Variants of a minibinder against biotin carboxyl carrier protein

The target is the biotin carboxyl carrier protein of acetyl-CoA carboxylase, from Pseudomonadota.

Target sequence: MDLVKIKSLVDLVSESTITELEITEGEEKIKIVKSSNPSNQSIIPTALNSEVVLSGHDSAVKNIDNSYVVKAPMVGTFYRSSSPGASPFVHVGQAVKEGDTLCIIEAMKLLNEIESEKTGIIKEILVENGAPIEYGQHLFIID

Starting binder sequence: SRIAMLFMKIYIYEFFYRIADRNMEYDKANGGKYTKDYEDLLKEIQAKGKIVIKELKREEKRAAQ

Computed backbone of the complex, before any changes:
Amino acid sequence: MDLVKIKSLVDLVSESTITELEITEGEEKIKIVKSSNPSNQSIIPTALNSEVVLSGHDSAVKNIDNSYVVKAPMVGTFYRSSSPGASPFVHVGQAVKEGDTLCIIEAMKLLNEIESEKTGIIKEILVENGAPIEYGQHLFIID
Amino acid sequence: SRIAMLFMKIYIYEFFYRIADRNMEYDKANGGKYTKDYEDLLKEIQAKGKIVIKELKREEKRAAQ
């Protein structure tokens, strides 16, 4: 895909409310469709359910008052710290307050700090440092 | 919804940014005839992306209230 084509497509996206975009570049193909459900992680990973692991499943019956799932507000690369070698912003068991930085998501070489929406304790960190992430992907669990 | 549209734009801009960046590196290795044009395109995509990211954060903050 050449310079002129990329420029034209960027302009098209900037000014439109497209519902579907399909792009093929060499042997790679990407298809993007507008969805009323923005979560790309709506599929419960129950396909790993062997009889040993868990029979049945999928009802993530939760204590709705005690846990909050932090979801990715954007696509990008997940980082736990501000720079290579720096200490992570948070670790499991750490108390956080609404507005505290939890991680960075890098897209277009922009570093975007993701802040906690809740005050609580980091129960779980669901993504590895340097991993690619999608919109709506679960990042943290806060109690 | 507006939030869905915004994150779709971010995804598309990141995709085009990666392609343009890769093409620029190839161009640099092969005489650099279009390097300036690619640099300008990357800056444009980044500027558009930055605006959309700010708007998405604002919409999410509004929805959380």

Every structure and binding outcome here is a computed prediction, and none has been measured.

The first trial changes binder tyrosine 13 to histidine, which is predicted to be deleterious, so the starting design remains the parent, the best design so far. The tyrosine lies against target Val13, Ser14 and Met108 and hydrogen-bonds to the Ser14 backbone. With histidine the binder has no reliable placement, perhaps because a smaller, more polar ring covers this patch poorly.

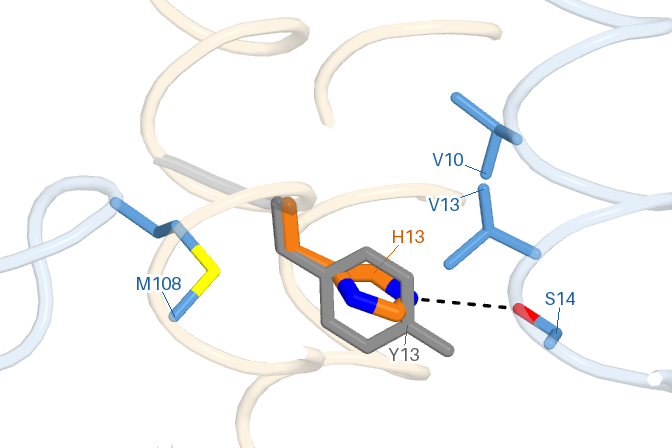
Binder tyrosine 13 (gray) to histidine (orange), with target Val10, Val13, Ser14 and Met108 in blue. Only one of the repeated predictions is pictured each time, with dashes for its possible hydrogen bonds; the discussion ignores those that don't recur across predictions.

Changing phenylalanine 16 to glycine and glutamine 46 to threonine is also predicted to be deleterious. In the parent, the phenylalanine meets target Ile6, Leu9, Val10 and Ile23, while the glutamine touches target Leu110 and hydrogen-bonds to the Met108 backbone. The variant's pose is uncertain. Glycine removes a hydrophobic side chain and tends to loosen helices, and threonine has less reach than glutamine, so either could be responsible.

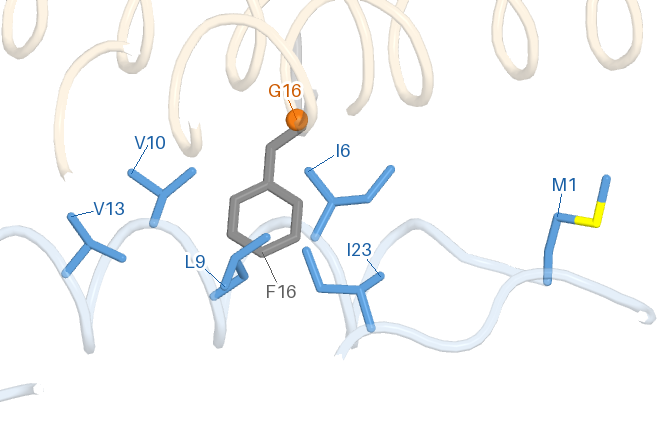
Phenylalanine 16 to glycine, with target Ile6, Leu9, Val10 and Ile23.

Next comes isoleucine 12 to alanine, which is predicted to be beneficial and gives a new parent. On the binder's first helix, the isoleucine touches target Val13, Leu21 and Ile32. Alanine keeps only Val13, but binder Met8 now reaches target Thr19, and binder Phe16 reaches target Val13. The smaller residue, which also favors helix formation, may let its neighbors settle against the target.

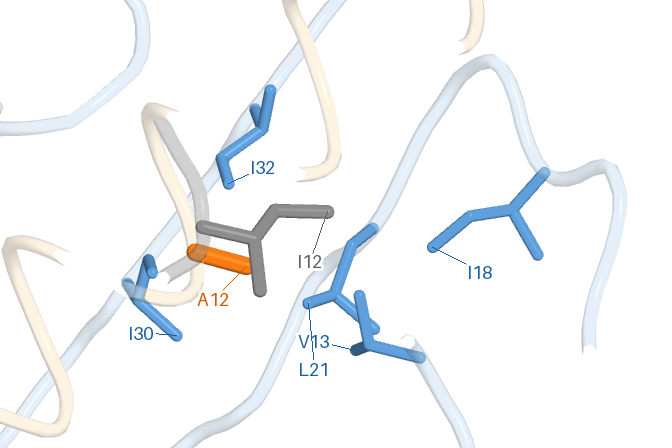
Isoleucine 12 to alanine, with target Val13, Leu21 and Ile32.

Together, glutamate 14 to serine and asparagine 23 to glutamate are predicted to be deleterious. Both original residues hydrogen-bond to the target backbone, the glutamate at Met108 and the asparagine at Met1. Such bonds depend on reach and on matching donor to acceptor, but the variant cannot be placed reliably, and neither edit can be singled out.

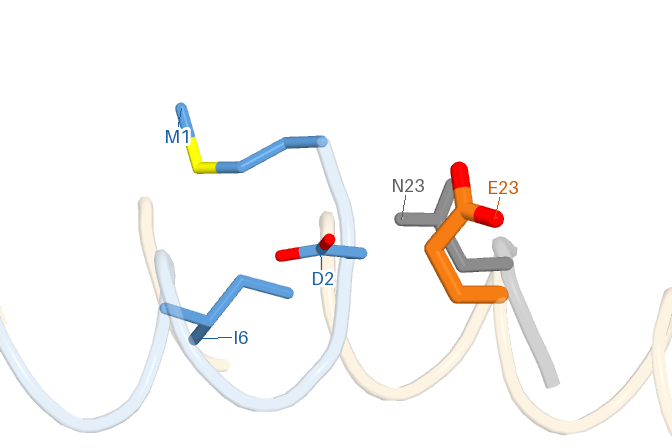
Asparagine 23 to glutamate, with target Met1, Asp2 and Ile6.

For phenylalanine 16 to methionine, the predicted effect is deleterious. The parent's ring rests among target Leu9, Val10, Val13 and Ile23, and methionine yields no convincing complex. Hydrophobicity alone seems insufficient here, and a flexible, unbranched chain may fit the patch poorly.

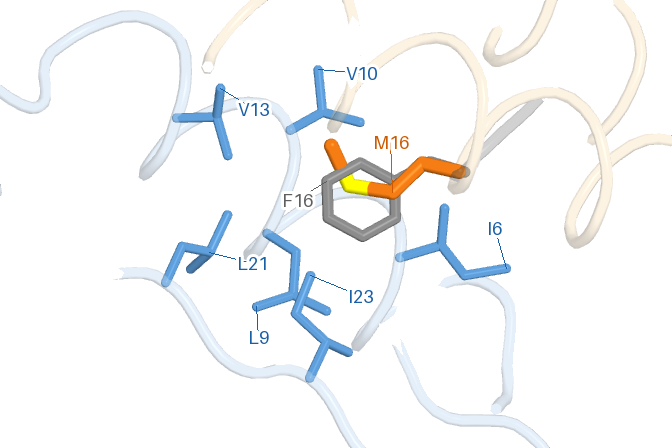
Phenylalanine 16 to methionine, with target Leu9, Val10, Val13 and Ile23.

Pairing phenylalanine 7 to valine with phenylalanine 16 to leucine is predicted to be beneficial, and both edits are carried forward. The valine keeps target Tyr135 but gives up Pro73, while the leucine keeps target Leu9, Val10 and Ile23 but gives up Val13. Binder Phe15 and Ala20 gain contact with target Glu28 and Ile6 respectively, and binder Met8 leaves target Thr19. Compact, branched leucine may seat the helix better, though the benefit belongs to the pair.

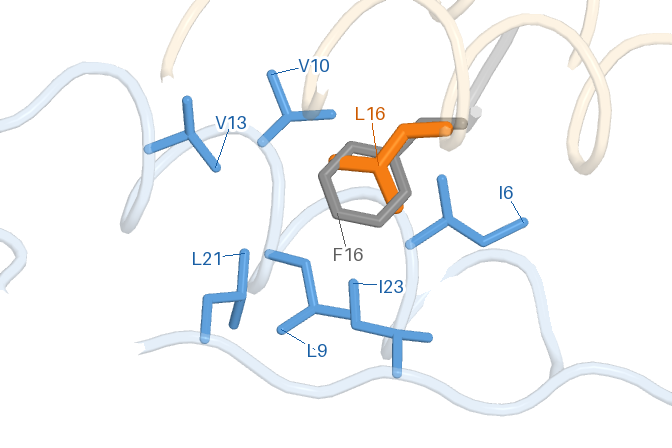
Phenylalanine 16 to leucine, with target Leu9, Val10, Val13 and Ile23.

Glycine 49 to alanine is predicted to be strongly deleterious. This glycine, on the binder's second helix, only grazes target Met108, yet adding a methyl group leaves the binder without a dependable pose. So slight a contact does not explain so large an effect.

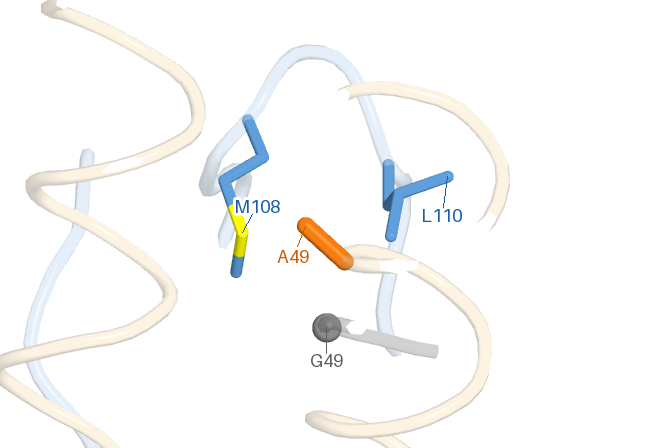
Glycine 49 to alanine, laid onto the parent's pose, with target Met108 and Leu110.

The trial combining lysine 9 to phenylalanine with tyrosine 11 to phenylalanine is predicted to be deleterious. Binder position 9 still touches target Val13 but loses its hydrogen bond to the Ser14 backbone. Without its hydroxyl, binder position 11 keeps target Val75 and adds Ile30 and Ile32, but no longer bonds to Glu134 or the Tyr135 backbone. Target Ser14 also gains a hydrogen bond from binder Tyr13 and loses touch with binder Lys48. The new contacts apparently do not repay the lost polar ones.

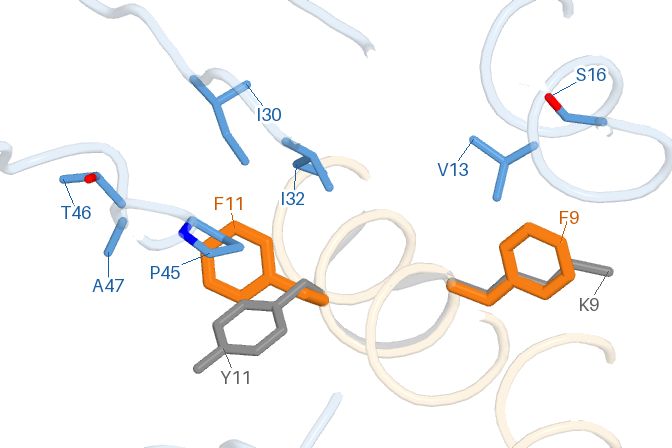
Tyrosine 11 to phenylalanine and lysine 9 to phenylalanine, with target Val13, Ser16, Ile30 and Ile32.

With isoleucine 10 to arginine, the prediction is strongly deleterious. The isoleucine sits at the edge of contact with target Met74, Val75 and Met108, and the variant has no trustworthy placement. A long, charged side chain is probably hard to accommodate among these nonpolar neighbors.

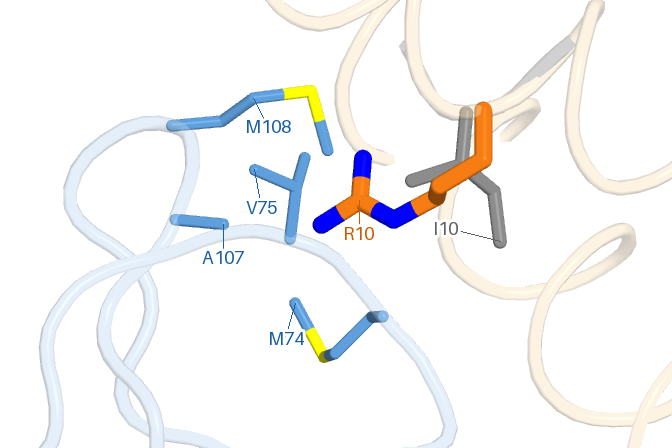
Isoleucine 10 to arginine, with target Met74, Val75, Ala107 and Met108.

Changing glycine 49 to phenylalanine is predicted to be deleterious. The ring reaches target Met74 and Met108, and binder Met8 regains target Thr19. However, binder Tyr13 loses target Met108, and binder Glu14 loses both target Ala107 and its bond to the Met108 backbone. The ring seems to gain its place at the first helix's expense. Since alanine fares worse still, bulk alone cannot explain the preference for glycine.

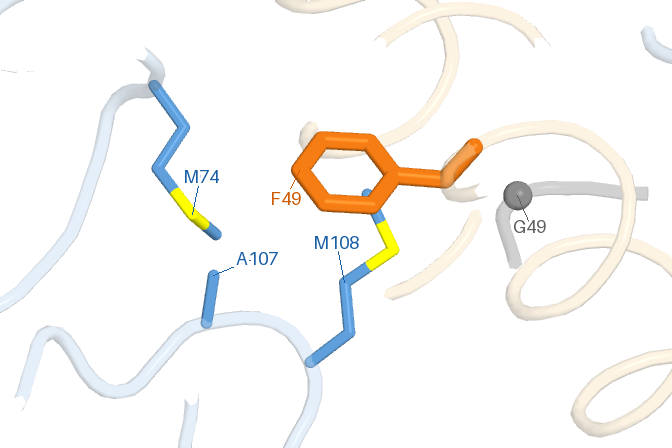
Glycine 49 to phenylalanine, with target Met74, Ala107 and Met108.

Tyrosine 11 to lysine, made alongside isoleucine 53 to asparagine, is predicted to be deleterious. The lysine touches target Ile32 and Val75 and forms a salt bridge with Glu134, but lacks the bond to the Tyr135 backbone. The asparagine retains target Met74 and loses Asn112. Elsewhere, binder Ile3 and Lys9 pick up target Tyr135 and Ser16 respectively, while binder Glu14 leaves target Ala107. Both edits put more polar groups beside nonpolar surface, and either may carry the cost.

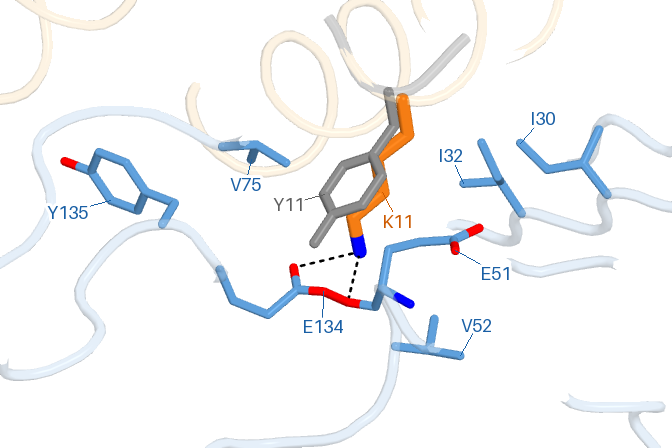
Tyrosine 11 to lysine, with target Ile32, Val75, Glu134 and Tyr135.

Methionine 8 to isoleucine and arginine 18 to tyrosine are jointly predicted to be deleterious. Binder position 8 stays on target Ile32 but trades Val33 and Lys34 for Ile18 and Thr19. The new tyrosine touches and hydrogen-bonds to target Glu28, where arginine makes a salt bridge. Binder Ala4 gains target Lys34, but binder Tyr11 loses its bond to target Glu134, and binder Phe15 leaves target Lys29. The lost charge pairing or the rearranged packing could account for the result.

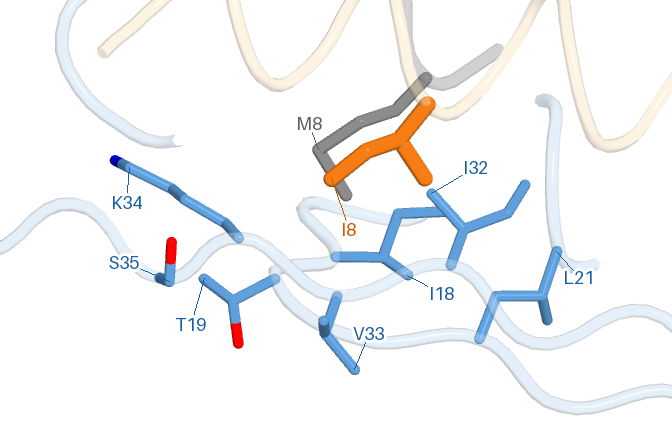
Methionine 8 to isoleucine, with target Ile18, Thr19, Ile32, Val33 and Lys34.

The next trial joins glutamate 14 to serine with tyrosine 17 to arginine and is predicted to be strongly deleterious. In the parent, the glutamate touches target Ala107 and bonds to the Met108 backbone, while the tyrosine covers target Met108 and Lys109. The variant's binding mode is unresolved. Both edits make the binder more positive near target Lys109, so repulsion may compound the loss of fit.

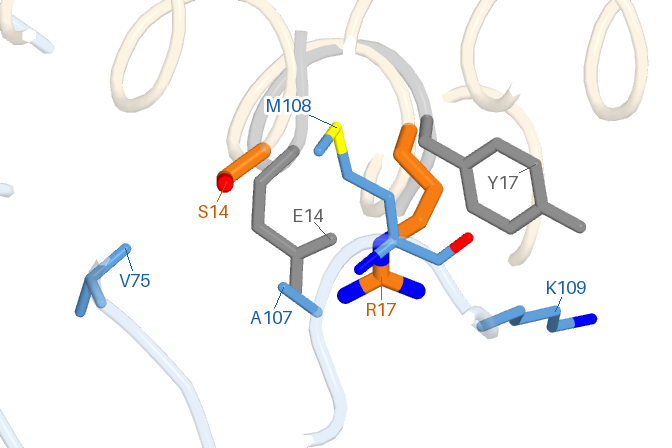
Tyrosine 17 to arginine and glutamate 14 to serine, with target Ala107, Met108 and Lys109.

Lysine 57 to leucine is predicted to be strongly beneficial, and this variant becomes the parent. The lysine, on the second helix, merely brushes target Asn112 and Glu113, whereas leucine rests against target Pro73. Binder Ile53 gains target Met108 and binder Met8 regains target Thr19, although binder Lys48 loses its packing against target Ser14. Proline's nonpolar ring suits leucine, and the contact plausibly anchors this end of the helix.

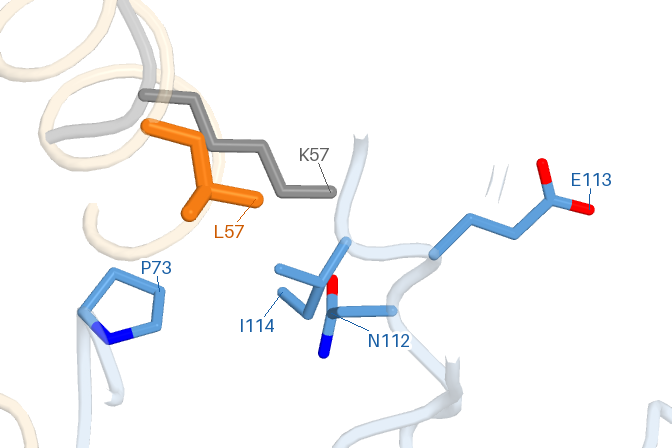
Lysine 57 to leucine, with target Pro73, Asn112, Glu113 and Ile114.

For tyrosine 11 to arginine, the predicted effect is strongly deleterious. Arginine keeps target Ile32 and Val75 and makes a salt bridge with Glu134, but loses both the packing and the backbone hydrogen bond at Tyr135. Binder Met8 also leaves target Thr19. In line with the phenylalanine and lysine variants, this single edit suggests that the site favors a ring and a hydroxyl together.

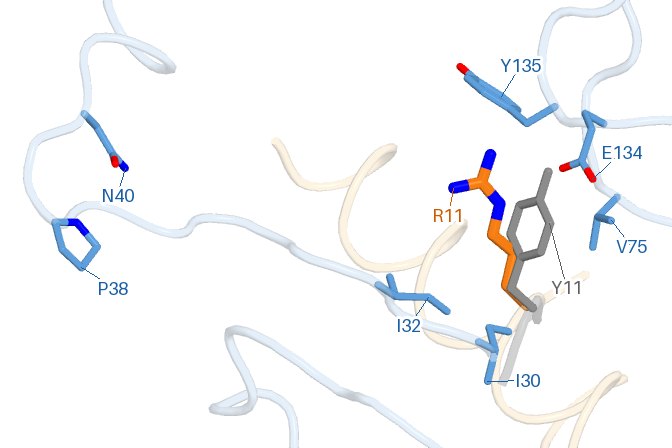
Tyrosine 11 to arginine, with target Ile32, Val75, Glu134 and Tyr135.

Combining leucine 41 to serine with glutamine 46 to tyrosine is predicted to be strongly deleterious. The parent's leucine lies against Leu3, Ile6 and Lys7 of the target helix, and its glutamine touches target Met108 and Leu110 and bonds to the Met108 backbone. No well-defined complex emerges for the variant. Serine probably gives up hydrophobic packing, and tyrosine may be unable to reproduce the bond, but their effects cannot be separated.

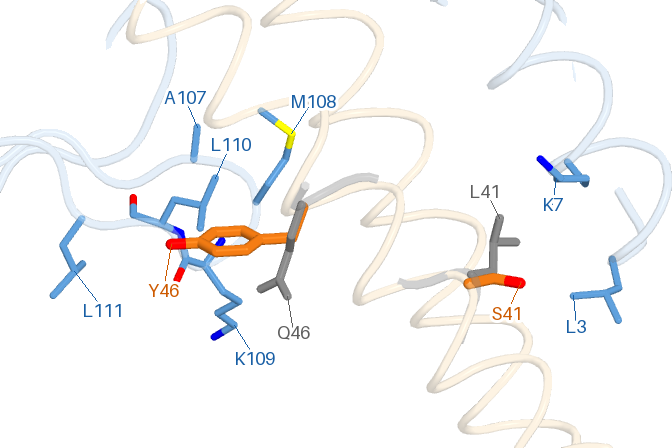
Glutamine 46 to tyrosine and leucine 41 to serine, laid onto the parent's pose, with target Leu3, Lys7, Met108 and Leu110.

Glutamate 60 to tyrosine is predicted to be neutral, and the parent stays as it is. Either side chain touches target Pro73. Binder Lys48 gains a salt bridge with target Asp11 and swaps its hydrogen bond to target Ser14 for packing, while binder Ile19 leaves target Met1. These small shifts may simply offset each other.

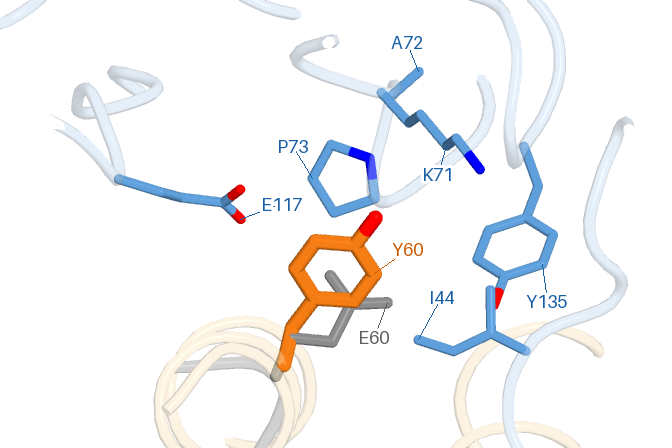
Glutamate 60 to tyrosine, with target Lys71, Pro73, Glu117 and Tyr135.

The best design overall carries phenylalanine 7 to valine, isoleucine 12 to alanine, phenylalanine 16 to leucine and lysine 57 to leucine. Together these edits are predicted to be strongly beneficial relative to the start, and the interface is modelled with confidence.

Final binder sequence: SRIAMLVMKIYAYEFLYRIADRNMEYDKANGGKYTKDYEDLLKEIQAKGKIVIKELLREEKRAAQ

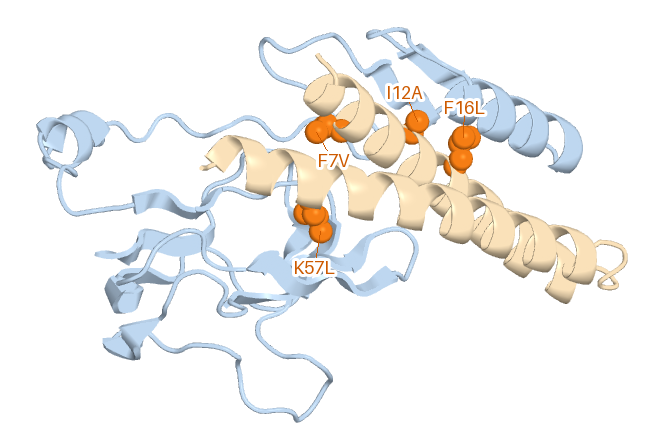
The whole final complex, with the target pale blue, the binder pale orange and the side chains that differ from the start as orange spheres.

On the binder's first helix, the predictions favor closely fitted nonpolar residues: a small alanine at 12 against target Val13, and leucine at 16 against target Ile6, Leu9, Val10 and Ile23, tested only alongside valine at binder position 7. They favor tyrosine at binder position 11, whose ring meets target Ile32 and Val75 while its hydroxyl bonds to Glu134 and the Tyr135 backbone. On the second helix, they favor leucine at 57 against target Pro73 and glycine at 49, while position 60 accepts glutamate or tyrosine.

Around target Met108, the predictions favor keeping binder Tyr13 and, on the evidence of paired edits, binder Tyr17 and the backbone-bonding Glu14 and Gln46. Similarly qualified evidence supports binder Met8, Lys9, Arg18, Asn23, Leu41 and Ile53. The binder changes they disfavor are positive charge at 10 or 11, histidine at 13, methionine at 16, alanine or phenylalanine at 49, and trading hydrogen bonds to the target backbone for extra packing or a salt bridge.